# Antibody contacts on the helices of a DUF465 protein

The target is a DUF465 domain-containing protein from Grimontia celer, possibly a single domain of it.

Target sequence: MQGENHALMFEFPEYKEKIHDMKMADKAFCSLVDEYHHLDHRIRGLEMAKIPTDDENFRNMKVRRMQLKDEIYEQISK

The binder is an antibody Fv with this starting sequence: VH: QVQLVQSGAEVQKPGASVKVSCKASGYTFTDRNINWVRQATGQGLEWMGWMIPRKGYTGYAQKFQGRVTLTRNTSISTAYMELTSLRSEDTAVYYCATYDRSITGGISYLFYWGQGTLVTVSS VL: DIQLTQSPSSLSASVGDSVTITCRASQGISYLVAWYQQRPGKVPEVLIYAADSLVSGVPSRFSGSGSGTDFTLTISSLQPEDVATYYCQKNFLGTATFGQGTRLEIK

This is the structural model for those sequences.
């Protein structure tokens, strides 16, 4: 289906099926994955456009993506 | 029970700085971001930023970038908001707030709020 | 930069009425929206999260709906204690922006 979580699939290939199942079963988990997906796509788009190096909003997005990745890992590795 | 208890009211002159504290209890301090929100008298809520207690990473609203610094001391479960170069329009109640990790999975739906700290900036 | 615009900015209604408050985002934010109630002199409280999820203990006369750019908070059978200012908030792209608020008064 559209909107595959390409970055999560590369980061956690062994958890692909579990991530899918948990998204379908848990709205809070789905929200985490959705935010991560949107951030990752936005960050990649901004990187291709060569963002100014001191853009604090861009830094905030990267830090938030990293935090979400860690949170998702904690939940799926249980 | 989750509680956020803030330091008392402050009066400052324009150009000064203020540092508000927020002591957390009832949960593991390093498990949840602390958000800071302010509200000028008769005005709406304005999100200022978040701080990740485990490593001290921060994200700031663009309006406050360069003037706000969010920090913490994990040994006493306390977050801090410092605002510099104060102006009269910074007169507001400043809140710390956090989410319920078991309900929101880390999304900042702010279930728990401190009591607020009035900062008055006047000459 | 994603802005949230609430409508109306204020309203006055009678006990027992049904009222609707809207929140419009300047671009799509999925369902990552919360609604807050702030009674006079009180700290804000979450009513609704994830667009339509009612917080435990909040009266069932409160409901939320929407996704994408258009969100609503509905209060059915308005009660005197519902006098408050209501805010929407988005949690999207690493920031937690609030709408400007809607002040509700009882006639």
């Amino acid at each position: 289906m559209q909107g595959e979580n390409h970055a999560l699939m590369f980061e956690f290939p062994e958890y692909k099926e579990k991530i899918h199942d948990m998204k379908m079963a848990d709205k809070a988990f789905c929200s985490l994955v959705d935010e991560y997906h949107h951030l990752d796509h936005r960050i990649r788009g901004l990187e291709m456009a060569k963002i100014p190096t001191d853009d604090e909003n861009f830094r905030n997005m990267k830090v938030r993506r990293m935090q979400l990745k860690d949170e998702i890992y904690e939940q799926i590795s249980k | 029970q989750v509680q956020l208890v803030q330091s008392g009211a402050e009066v400052q002159k324009p150009g000064a700085s203020v540092k508000v504290s927020c002591k957390a209890s009832g949960y593991t301090f390093t498990d949840r971001n602390i958000n800071w929100v302010r509200q000028a008298t008769g005005q709406g809520l304005e999100w200022m930023g978040w701080m990740i207690p485990r490593k001290g990473y921060t994200g700031y609203a663009q309006k406050f970038q360069g003037r706000v610094t969010l920090t913490r001391n994990t040994s006493i479960s306390t977050a801090y908001m410092e605002l510099t170069s104060l102006r009269s329009e910074d007169t507001a109640v400043y809140y710390c707030a956090t989410y319920d990790r078991s309900i929101t999975g880390g999304i900042s739906y702010l279930f728990y709020w401190g009591q607020g700290t009035l900062v008055t900036v006047s000459s | 930069d994603i802005q949230l615009t609430q409508s109306p900015s204020s309203l006055s209604a009678s006990v027992g009425d049904s009222v609707t408050i809207t929140c419009r985002a300047s671009q799509g934010i999925s369902y990552l929206v919360a609604w807050y109630q702030q009674r006079p002199g009180k700290v804000p409280e979450v009513l609704i999260y994830a667009a339509d999820s009612l917080v435990s203990g909040v009266p069932s006369r409160f409901s939320g709906s929407g996704s994408g750019t258009d969100f609503t908070l509905t209060i059915s059978s308005l009660q005197p204690e519902d006098v408050a200012t209501y805010y929407c908030q988005k949690n999207f792209l690493g920031t937690a922006t609030f709408g400007q608020g809607t002040r509700l008064e009882i006639k």

The site is mostly helical, with one stretch running from Lys27 to Arg42 and another from Glu56 to Gln75. Binder residues are marked HC (heavy chain) or LC (light chain) and numbered sequentially along each chain; unmarked residues are the target's. All structures and binding outcomes here are computed predictions, not measurements.

Each variant is built on the current lead, the best design so far, and compared with it.

## Contacts across both chains

Problem: HC Tyr57 rests on Val63 and Met66, HC Gly105 grazes Ala28, Leu32, Glu71 and Gln75, and LC Leu93 lies against His38, Leu39 and Arg42. What do HC Tyr57 to Gln, HC Gly105 to Asn and LC Leu93 to Thr do to predicted affinity?

Solution: They lower it sharply, leaving no reliable pose. Making two hydrophobic contacts polar may be costly, though no single change can be blamed.

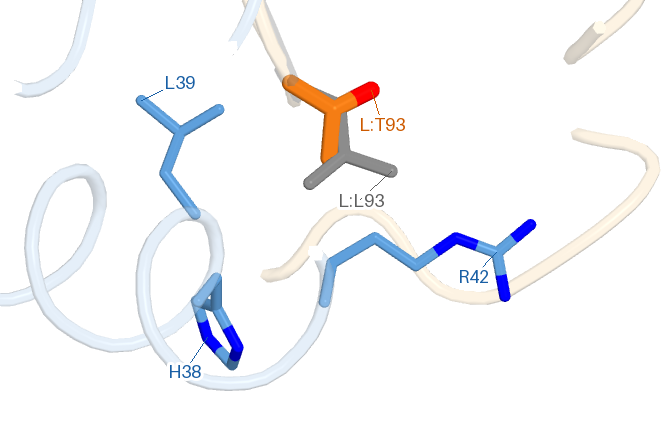
LC Leu93 to Thr is laid onto the lead's pose by His38, Leu39 and Arg42, with the old side chain gray, the new orange and target residues blue. Only one of the repeated predictions is pictured each time, with dashes for its possible hydrogen bonds; the text follows the consensus of the predictions, so the two can differ.

Problem: HC Asn33 hydrogen-bonds to Gln67, and HC Arg101 forms salt bridges with Glu71 and Glu74. LC Tyr31 touches Lys27 and hydrogen-bonds to Asp34 and the Ser31 backbone. Should HC Asn33 to Ala, HC Arg101 to Tyr and LC Tyr31 to Asp be considered a gain-of-binding variant?

Solution: No, it loses much predicted binding, and its placement is uncertain. It removes the charge that complements the glutamates and probably sets an acid near Asp34.

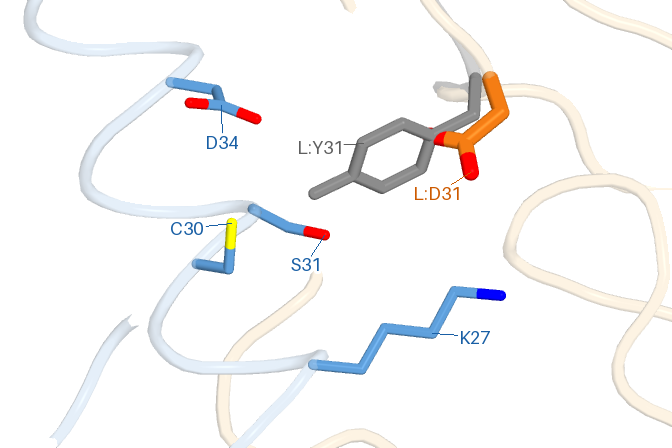
LC Tyr31 to Asp is overlaid on the lead's pose beside Lys27, Cys30, Ser31 and Asp34.

Problem: HC Tyr57 covers Val63 and Met66, HC Ile107 meets Ser31, Leu32 and Glu35, and LC Phe92 touches His38. Is the variant with HC Tyr57 to Leu, HC Ile107 to Arg and LC Phe92 to Lys an improvement over the current lead?

Solution: No, it is a large predicted step backward, with no dependable structure. Long, charged side chains may substitute poorly for nonpolar packing.

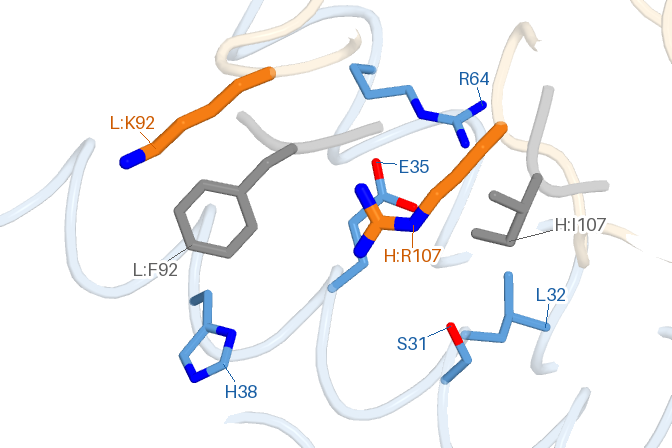
HC Ile107 to Arg and LC Phe92 to Lys appear with Ser31, Leu32, Glu35, His38 and Arg64.

Problem: LC Tyr31 hydrogen-bonds to Ser31 and Asp34, LC Ala50 contacts Lys27, and LC Gly94 brushes Glu35, Leu39 and Arg64. What do LC Tyr31 to Phe, LC Ala50 to Ser and LC Gly94 to Lys do to affinity?

Solution: Predicted affinity plunges, and no clear pose emerges. Phenylalanine lacks the hydrogen-bonding hydroxyl, and lysine may not fit a glycine's space.

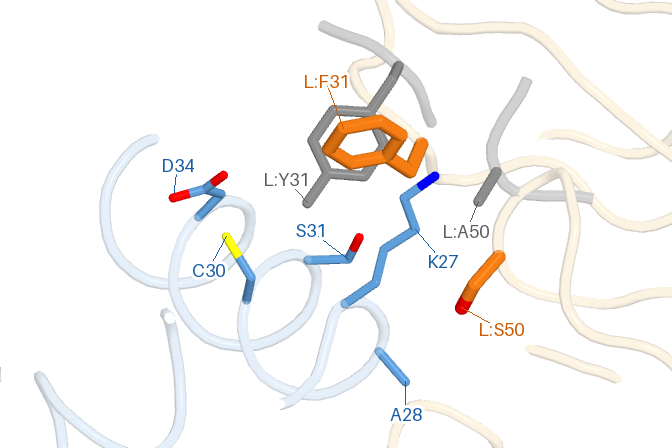
LC Tyr31 to Phe and LC Ala50 to Ser appear with Lys27, Ala28, Cys30, Ser31 and Asp34.

## Around CDR-H2

Problem: HC Lys55 has no steady contact with the target. Should HC Lys55 to Asp be considered a gain of binding?

Solution: No, the predicted loss is large and the pose uncertain. Contacts do not explain this; the charge reversal might disturb the loop or repel nearby target acids.

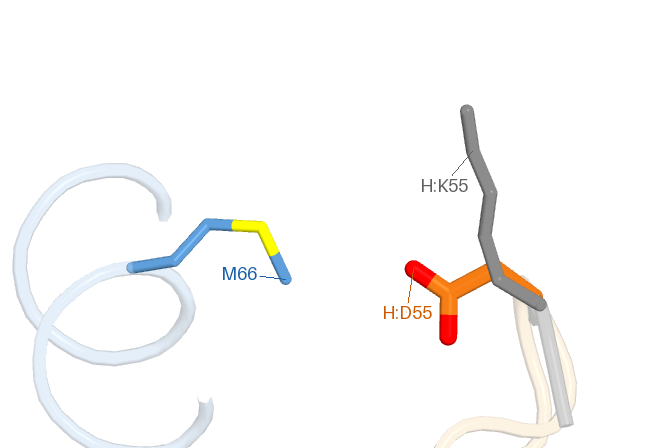
HC Lys55 to Asp is shown with Met66.

Problem: HC Tyr57 leans on Val63 and Met66, and LC Asp52 forms a salt bridge with Lys27. Does HC Tyr57 to Asp with LC Asp52 to Ile improve on the current lead?

Solution: No, modelled binding is far weaker, with no trustworthy pose. Both changes look mismatched: a charge faces a hydrophobic patch, and a hydrocarbon faces a charge.

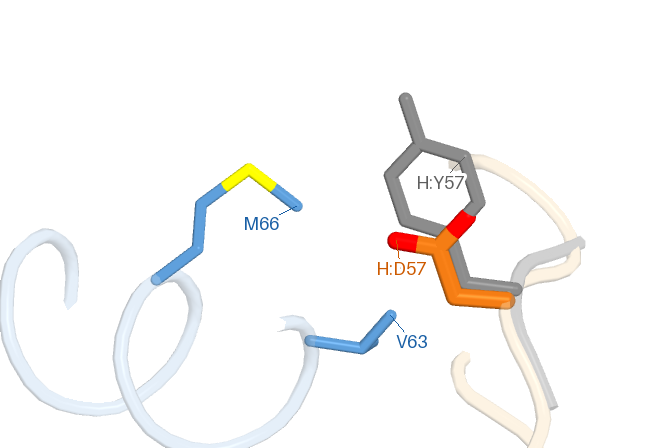
HC Tyr57 to Asp is laid onto the lead's pose by Val63 and Met66.

## CDR-H3 and its neighbors

Problem: The backbone of HC Gly106 hydrogen-bonds to Arg64. What does HC Gly106 to Asp do to affinity?

Solution: It greatly lowers predicted affinity, and the complex becomes uncertain. Although aspartate could pair with arginine, the loop may need glycine's compactness or backbone freedom.

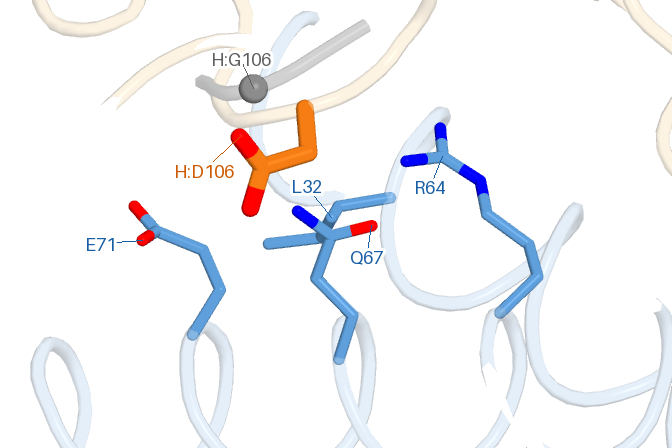
HC Gly106 to Asp appears with Leu32, Arg64, Gln67 and Glu71.

Problem: HC Asp100 makes no lasting target contact, while HC Ile107 sits against Ser31, Leu32 and Glu35. Is HC Asp100 to Asn with HC Ile107 to Pro a gain-of-binding variant?

Solution: No, it loses predicted binding and lacks a reliable pose. Proline restricts the backbone and may distort the loop, but the changes cannot be separated.

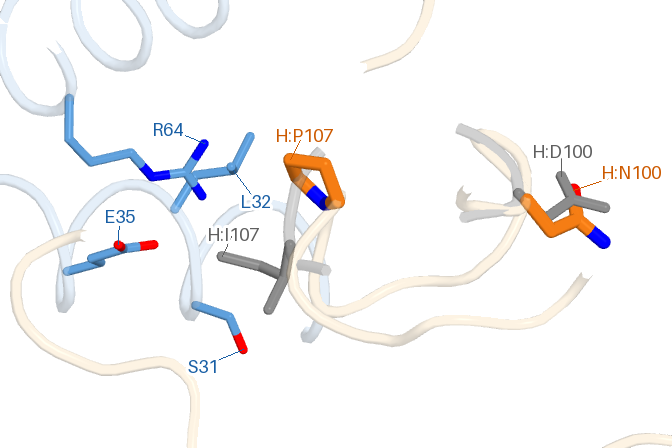
HC Ile107 to Pro and HC Asp100 to Asn are overlaid on the lead's pose with Ser31, Leu32, Glu35 and Arg64.

Problem: HC Gly105 skims Ala28, Leu32, Glu71 and Gln75. LC Phe92 touches His38, and LC Leu93 meets His38, Leu39 and Arg42. Do HC Gly105 to Glu, LC Phe92 to Met and LC Leu93 to Val improve on the current lead?

Solution: No, they are a major predicted setback, with no settled placement. Glutamate may repel Glu71, while the light-chain changes give up a ring and some reach.

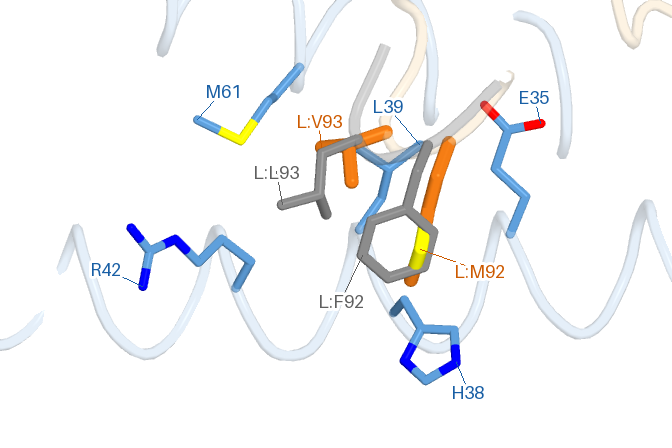
LC Leu93 to Val and LC Phe92 to Met are laid onto the lead's pose with Glu35, His38, Leu39, Arg42 and Met61.

Problem: HC Thr104 and HC Gly105 both graze Ala28, and the glycine also approaches Leu32, Glu71 and Gln75. What do HC Thr104 to Tyr and HC Gly105 to Arg do to affinity?

Solution: Computed affinity falls steeply, without a dependable pose. Two bulky neighbors probably overcrowd the loop tip.

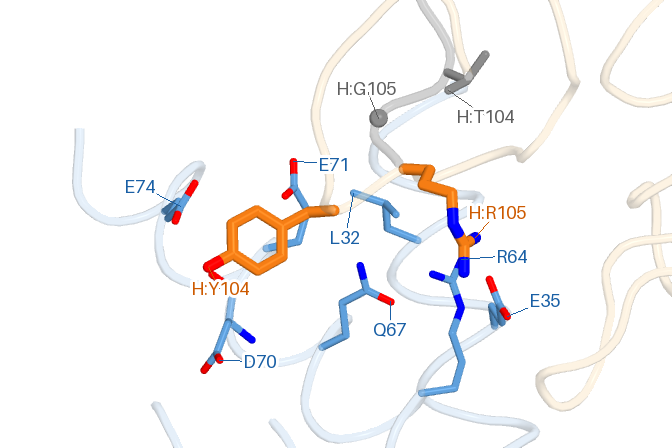
HC Thr104 to Tyr and HC Gly105 to Arg are overlaid on the lead's pose with Leu32, Glu35, Arg64, Gln67, Asp70, Glu71 and Glu74.

Problem: HC Ser108 has no consistent target contact. Should HC Ser108 to Gln be considered a gain of binding?

Solution: Yes, it gains predicted binding and becomes the current lead. The glutamine just reaches Arg64, and the HC Tyr60 backbone gains a hydrogen bond to Glu56, while some light-chain packing on Lys27 and Ser31 disappears. The longer polar side chain may help the antibody reseat; its own slight contact explains little.

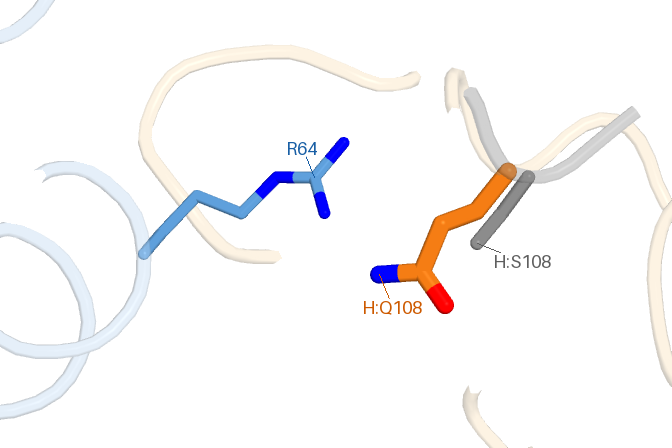
HC Ser108 to Gln is shown with Arg64.

## CDR-L1 and the heavy-chain loops

Problem: HC Asp31 has no steady contact, HC Tyr57 rests on Val63 and Met66, and LC Leu32 now only brushes Glu35. Do HC Asp31 to Thr, HC Tyr57 to Phe and LC Leu32 to Ala improve on the current lead?

Solution: Yes, predicted binding improves, and all three carry forward. HC Phe57 keeps the Val63 contact, LC Ala32 grazes Ser31, and HC Thr31 stays clear of the target. The pose shifts: HC Trp50 gains packing on Asn60 and HC Thr104 on Ala28 and Phe29, while HC Thr58 and HC Tyr60 lose backbone hydrogen bonds. Unlike the earlier replacements, phenylalanine preserves the ring, which may matter, though credit belongs to the set.

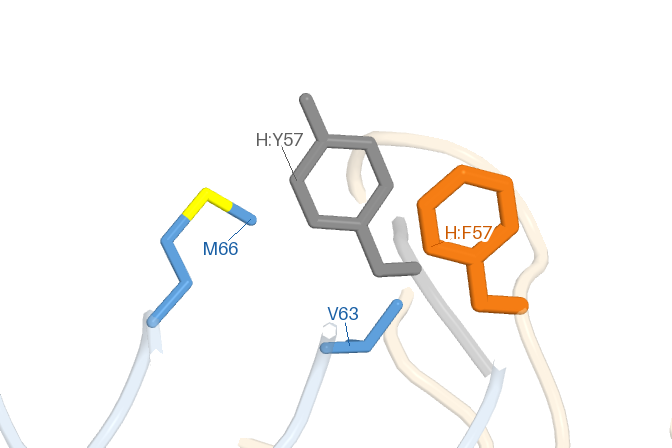
HC Tyr57 to Phe appears with Val63 and Met66.

Problem: LC Tyr31 now lies against Lys27 and Cys30. What does LC Tyr31 to Lys do to affinity?

Solution: It lowers predicted affinity drastically. The lysine still touches Lys27 but loses Cys30, and a new backbone hydrogen bond from LC Ala32 to Ser31 does not compensate. Losing tyrosine's broad ring and pairing like charges are plausible causes.

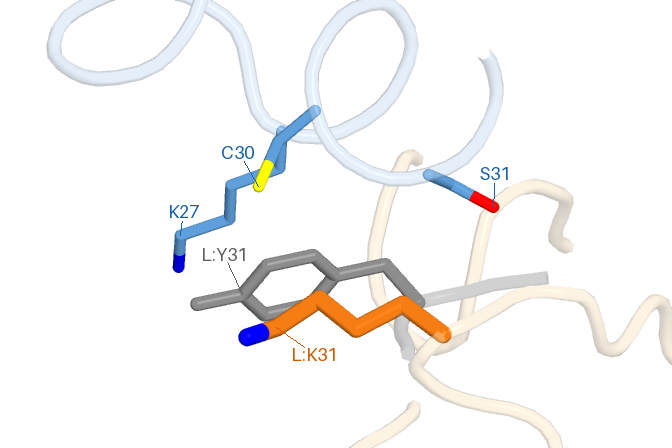
LC Tyr31 to Lys appears with Lys27, Cys30 and Ser31.

Problem: HC Gly105 lightly touches Ala28, Leu32 and Glu71, while LC Thr95 has no stable contact. Is HC Gly105 to Ala with LC Thr95 to Glu a gain-of-binding variant?

Solution: Yes, it gains predicted binding and takes over as the current lead. HC Ala105 nestles against Ala28 and Leu32; LC Glu95 makes no steady contact. HC Phe57 adds packing on Arg59 and LC Leu93 on Glu35, while HC Ile52 leaves Gln67 and HC Gln108 leaves Leu32. A methyl group plausibly fills a space too tight for asparagine, glutamate or arginine, although it is not tested alone.

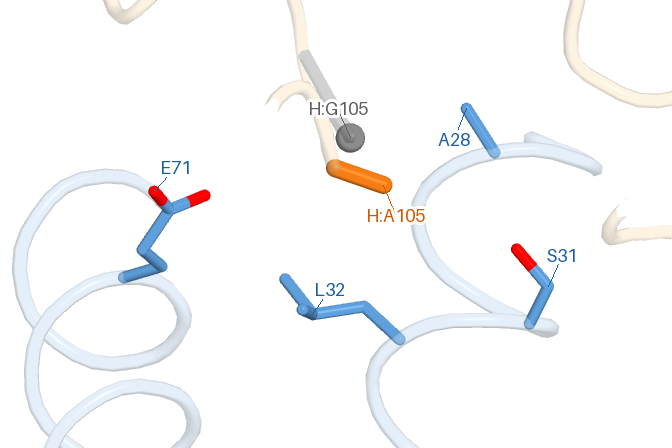
HC Gly105 to Ala appears with Ala28, Ser31, Leu32 and Glu71.

Problem: HC Tyr109 makes only glancing contact with Ser31. Does HC Tyr109 to Ile improve on the current lead?

Solution: No, it is a large predicted step backward. The isoleucine makes no steady contact. HC Ile107 picks up Ala28, but HC Thr104 loses its packing on Ala28 and Phe29 and its hydrogen bond to Gln75. The tyrosine may brace the loop.

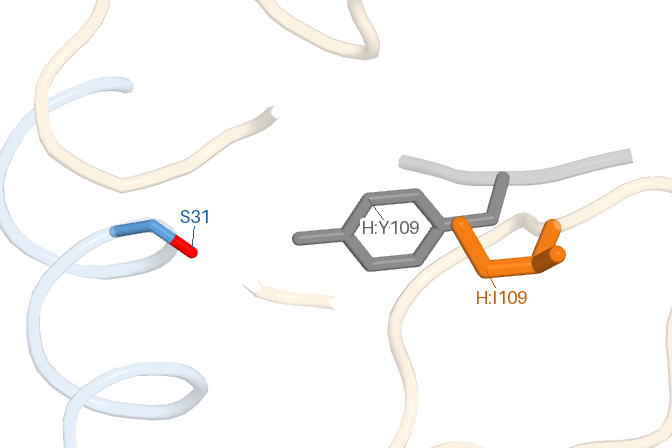
HC Tyr109 to Ile is shown with Ser31.

## The helix faces from Ser31 to Glu71

Problem: HC Gly59 grazes Asn60, and HC Tyr99 grazes Glu71. LC Leu93 lies against Glu35, His38 and Leu39, with a backbone hydrogen bond to Glu35. What do HC Gly59 to Ala, HC Tyr99 to His and LC Leu93 to Lys do to affinity?

Solution: They cut predicted affinity severely, leaving no credible pose. Lost leucine packing may contribute, as may either heavy-chain change.

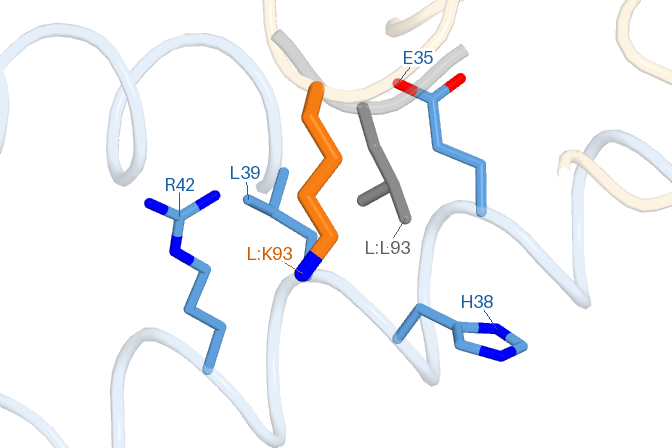
LC Leu93 to Lys is laid onto the lead's pose with Glu35, His38, Leu39 and Arg42.

Problem: HC Ile107 now rests on Arg64, Gln67 and Glu71. LC Ser30 touches Ser31 and hydrogen-bonds to Asp34. Should HC Ile107 to Thr with LC Ser30 to Ala be considered a gain of binding?

Solution: No, the predicted loss is large. HC Thr107 hydrogen-bonds to Arg64 and Glu71 but packs only against Glu71. LC Ala30 keeps its packing without the Asp34 bond. HC Gln108 loses its hydrogen bond to Ser31, though new ones form to Arg59 and the Ser31 backbone. The new polar contacts apparently do not repay the losses.

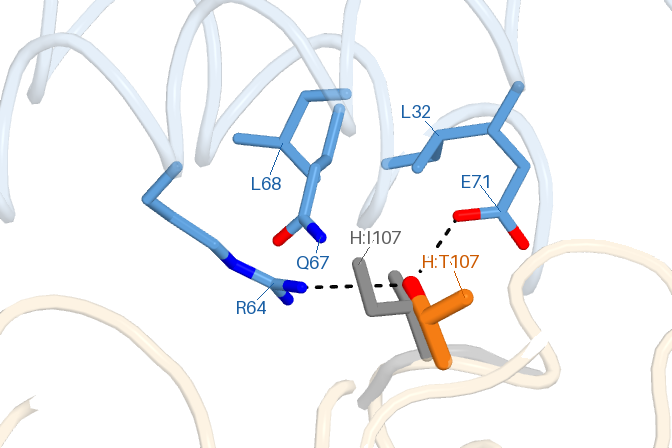
HC Ile107 to Thr appears with Leu32, Arg64, Gln67, Leu68 and Glu71.

Problem: HC Trp50 leans on Asn60, and the HC Thr58 backbone hydrogen-bonds to that same residue. Does HC Trp50 to Tyr with HC Thr58 to Asn improve on the current lead?

Solution: No, predicted binding is on par, and the lead stays. HC Tyr50 only brushes Asn60, while HC Asn58 keeps the hydrogen bond, probably because it needs no particular side chain.

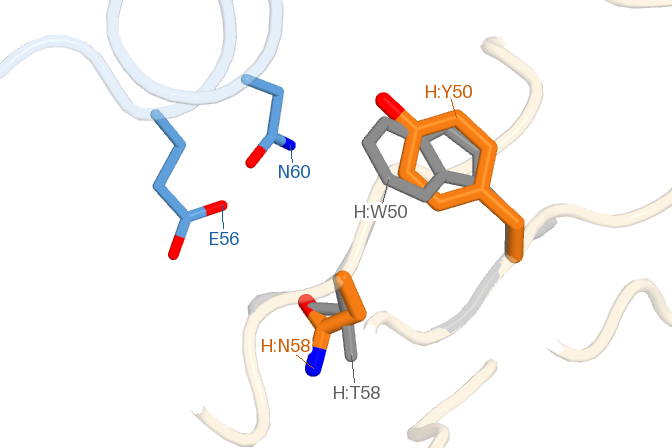
HC Thr58 to Asn and HC Trp50 to Tyr appear with Glu56 and Asn60.

## What this target wants

The best design carries HC Asp31 to Thr, HC Tyr57 to Phe, HC Gly105 to Ala, HC Ser108 to Gln, LC Leu32 to Ala and LC Thr95 to Glu. Its predicted binding is far better than the start's, and its modelled interface is confident.

Final sequence: VH: QVQLVQSGAEVQKPGASVKVSCKASGYTFTTRNINWVRQATGQGLEWMGWMIPRKGFTGYAQKFQGRVTLTRNTSISTAYMELTSLRSEDTAVYYCATYDRSITAGIQYLFYWGQGTLVTVSS VL: DIQLTQSPSSLSASVGDSVTITCRASQGISYAVAWYQQRPGKVPEVLIYAADSLVSGVPSRFSGSGSGTDFTLTISSLQPEDVATYYCQKNFLGEATFGQGTRLEIK

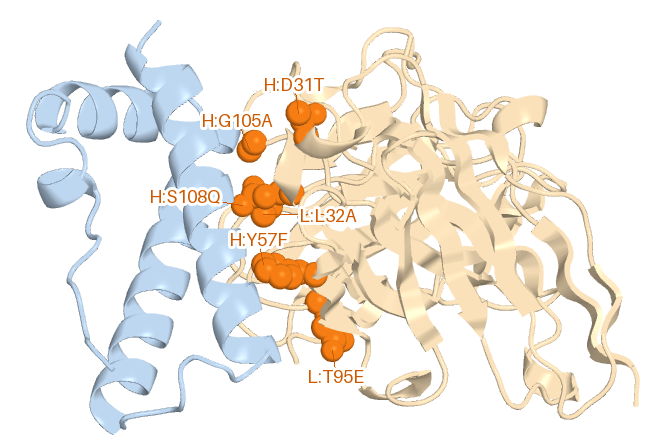
The whole final complex shows the target in pale blue, the binder in pale orange and side chains that differ from the start as orange spheres.

The predictions favor a closely fitted CDR-H3. HC Thr104 meets Ala28, Phe29 and Gln75, a small HC Ala105 covers Ala28 and Leu32, and a hydrophobic HC Ile107 lies along Arg64, Gln67 and Glu71. HC Gln108 supplies polar reach, hydrogen-bonding to Ser31 and Glu35 in this design. HC Gly106 and HC Tyr109 appear worth keeping for loop shape.

Around that loop, they favor aromatic rings at HC Phe57 (on Arg59 and Val63), LC Tyr31 (on Lys27 and Cys30) and LC Phe92 (on Asp34 and Glu35), with LC Leu93 against His38 and Leu39. The retained polar partners are HC Arg101 with Glu71 and Glu74, LC Asp52 with Lys27, HC Asn33 with Gln67, and LC Ser30 with Asp34. Most of these positions are tested only in combination, so their individual importance is inferred.

The predictions disfavor bulk at the CDR-H3 tip, charged or polar replacements for packing side chains, broken salt bridges and an acid at HC position 55.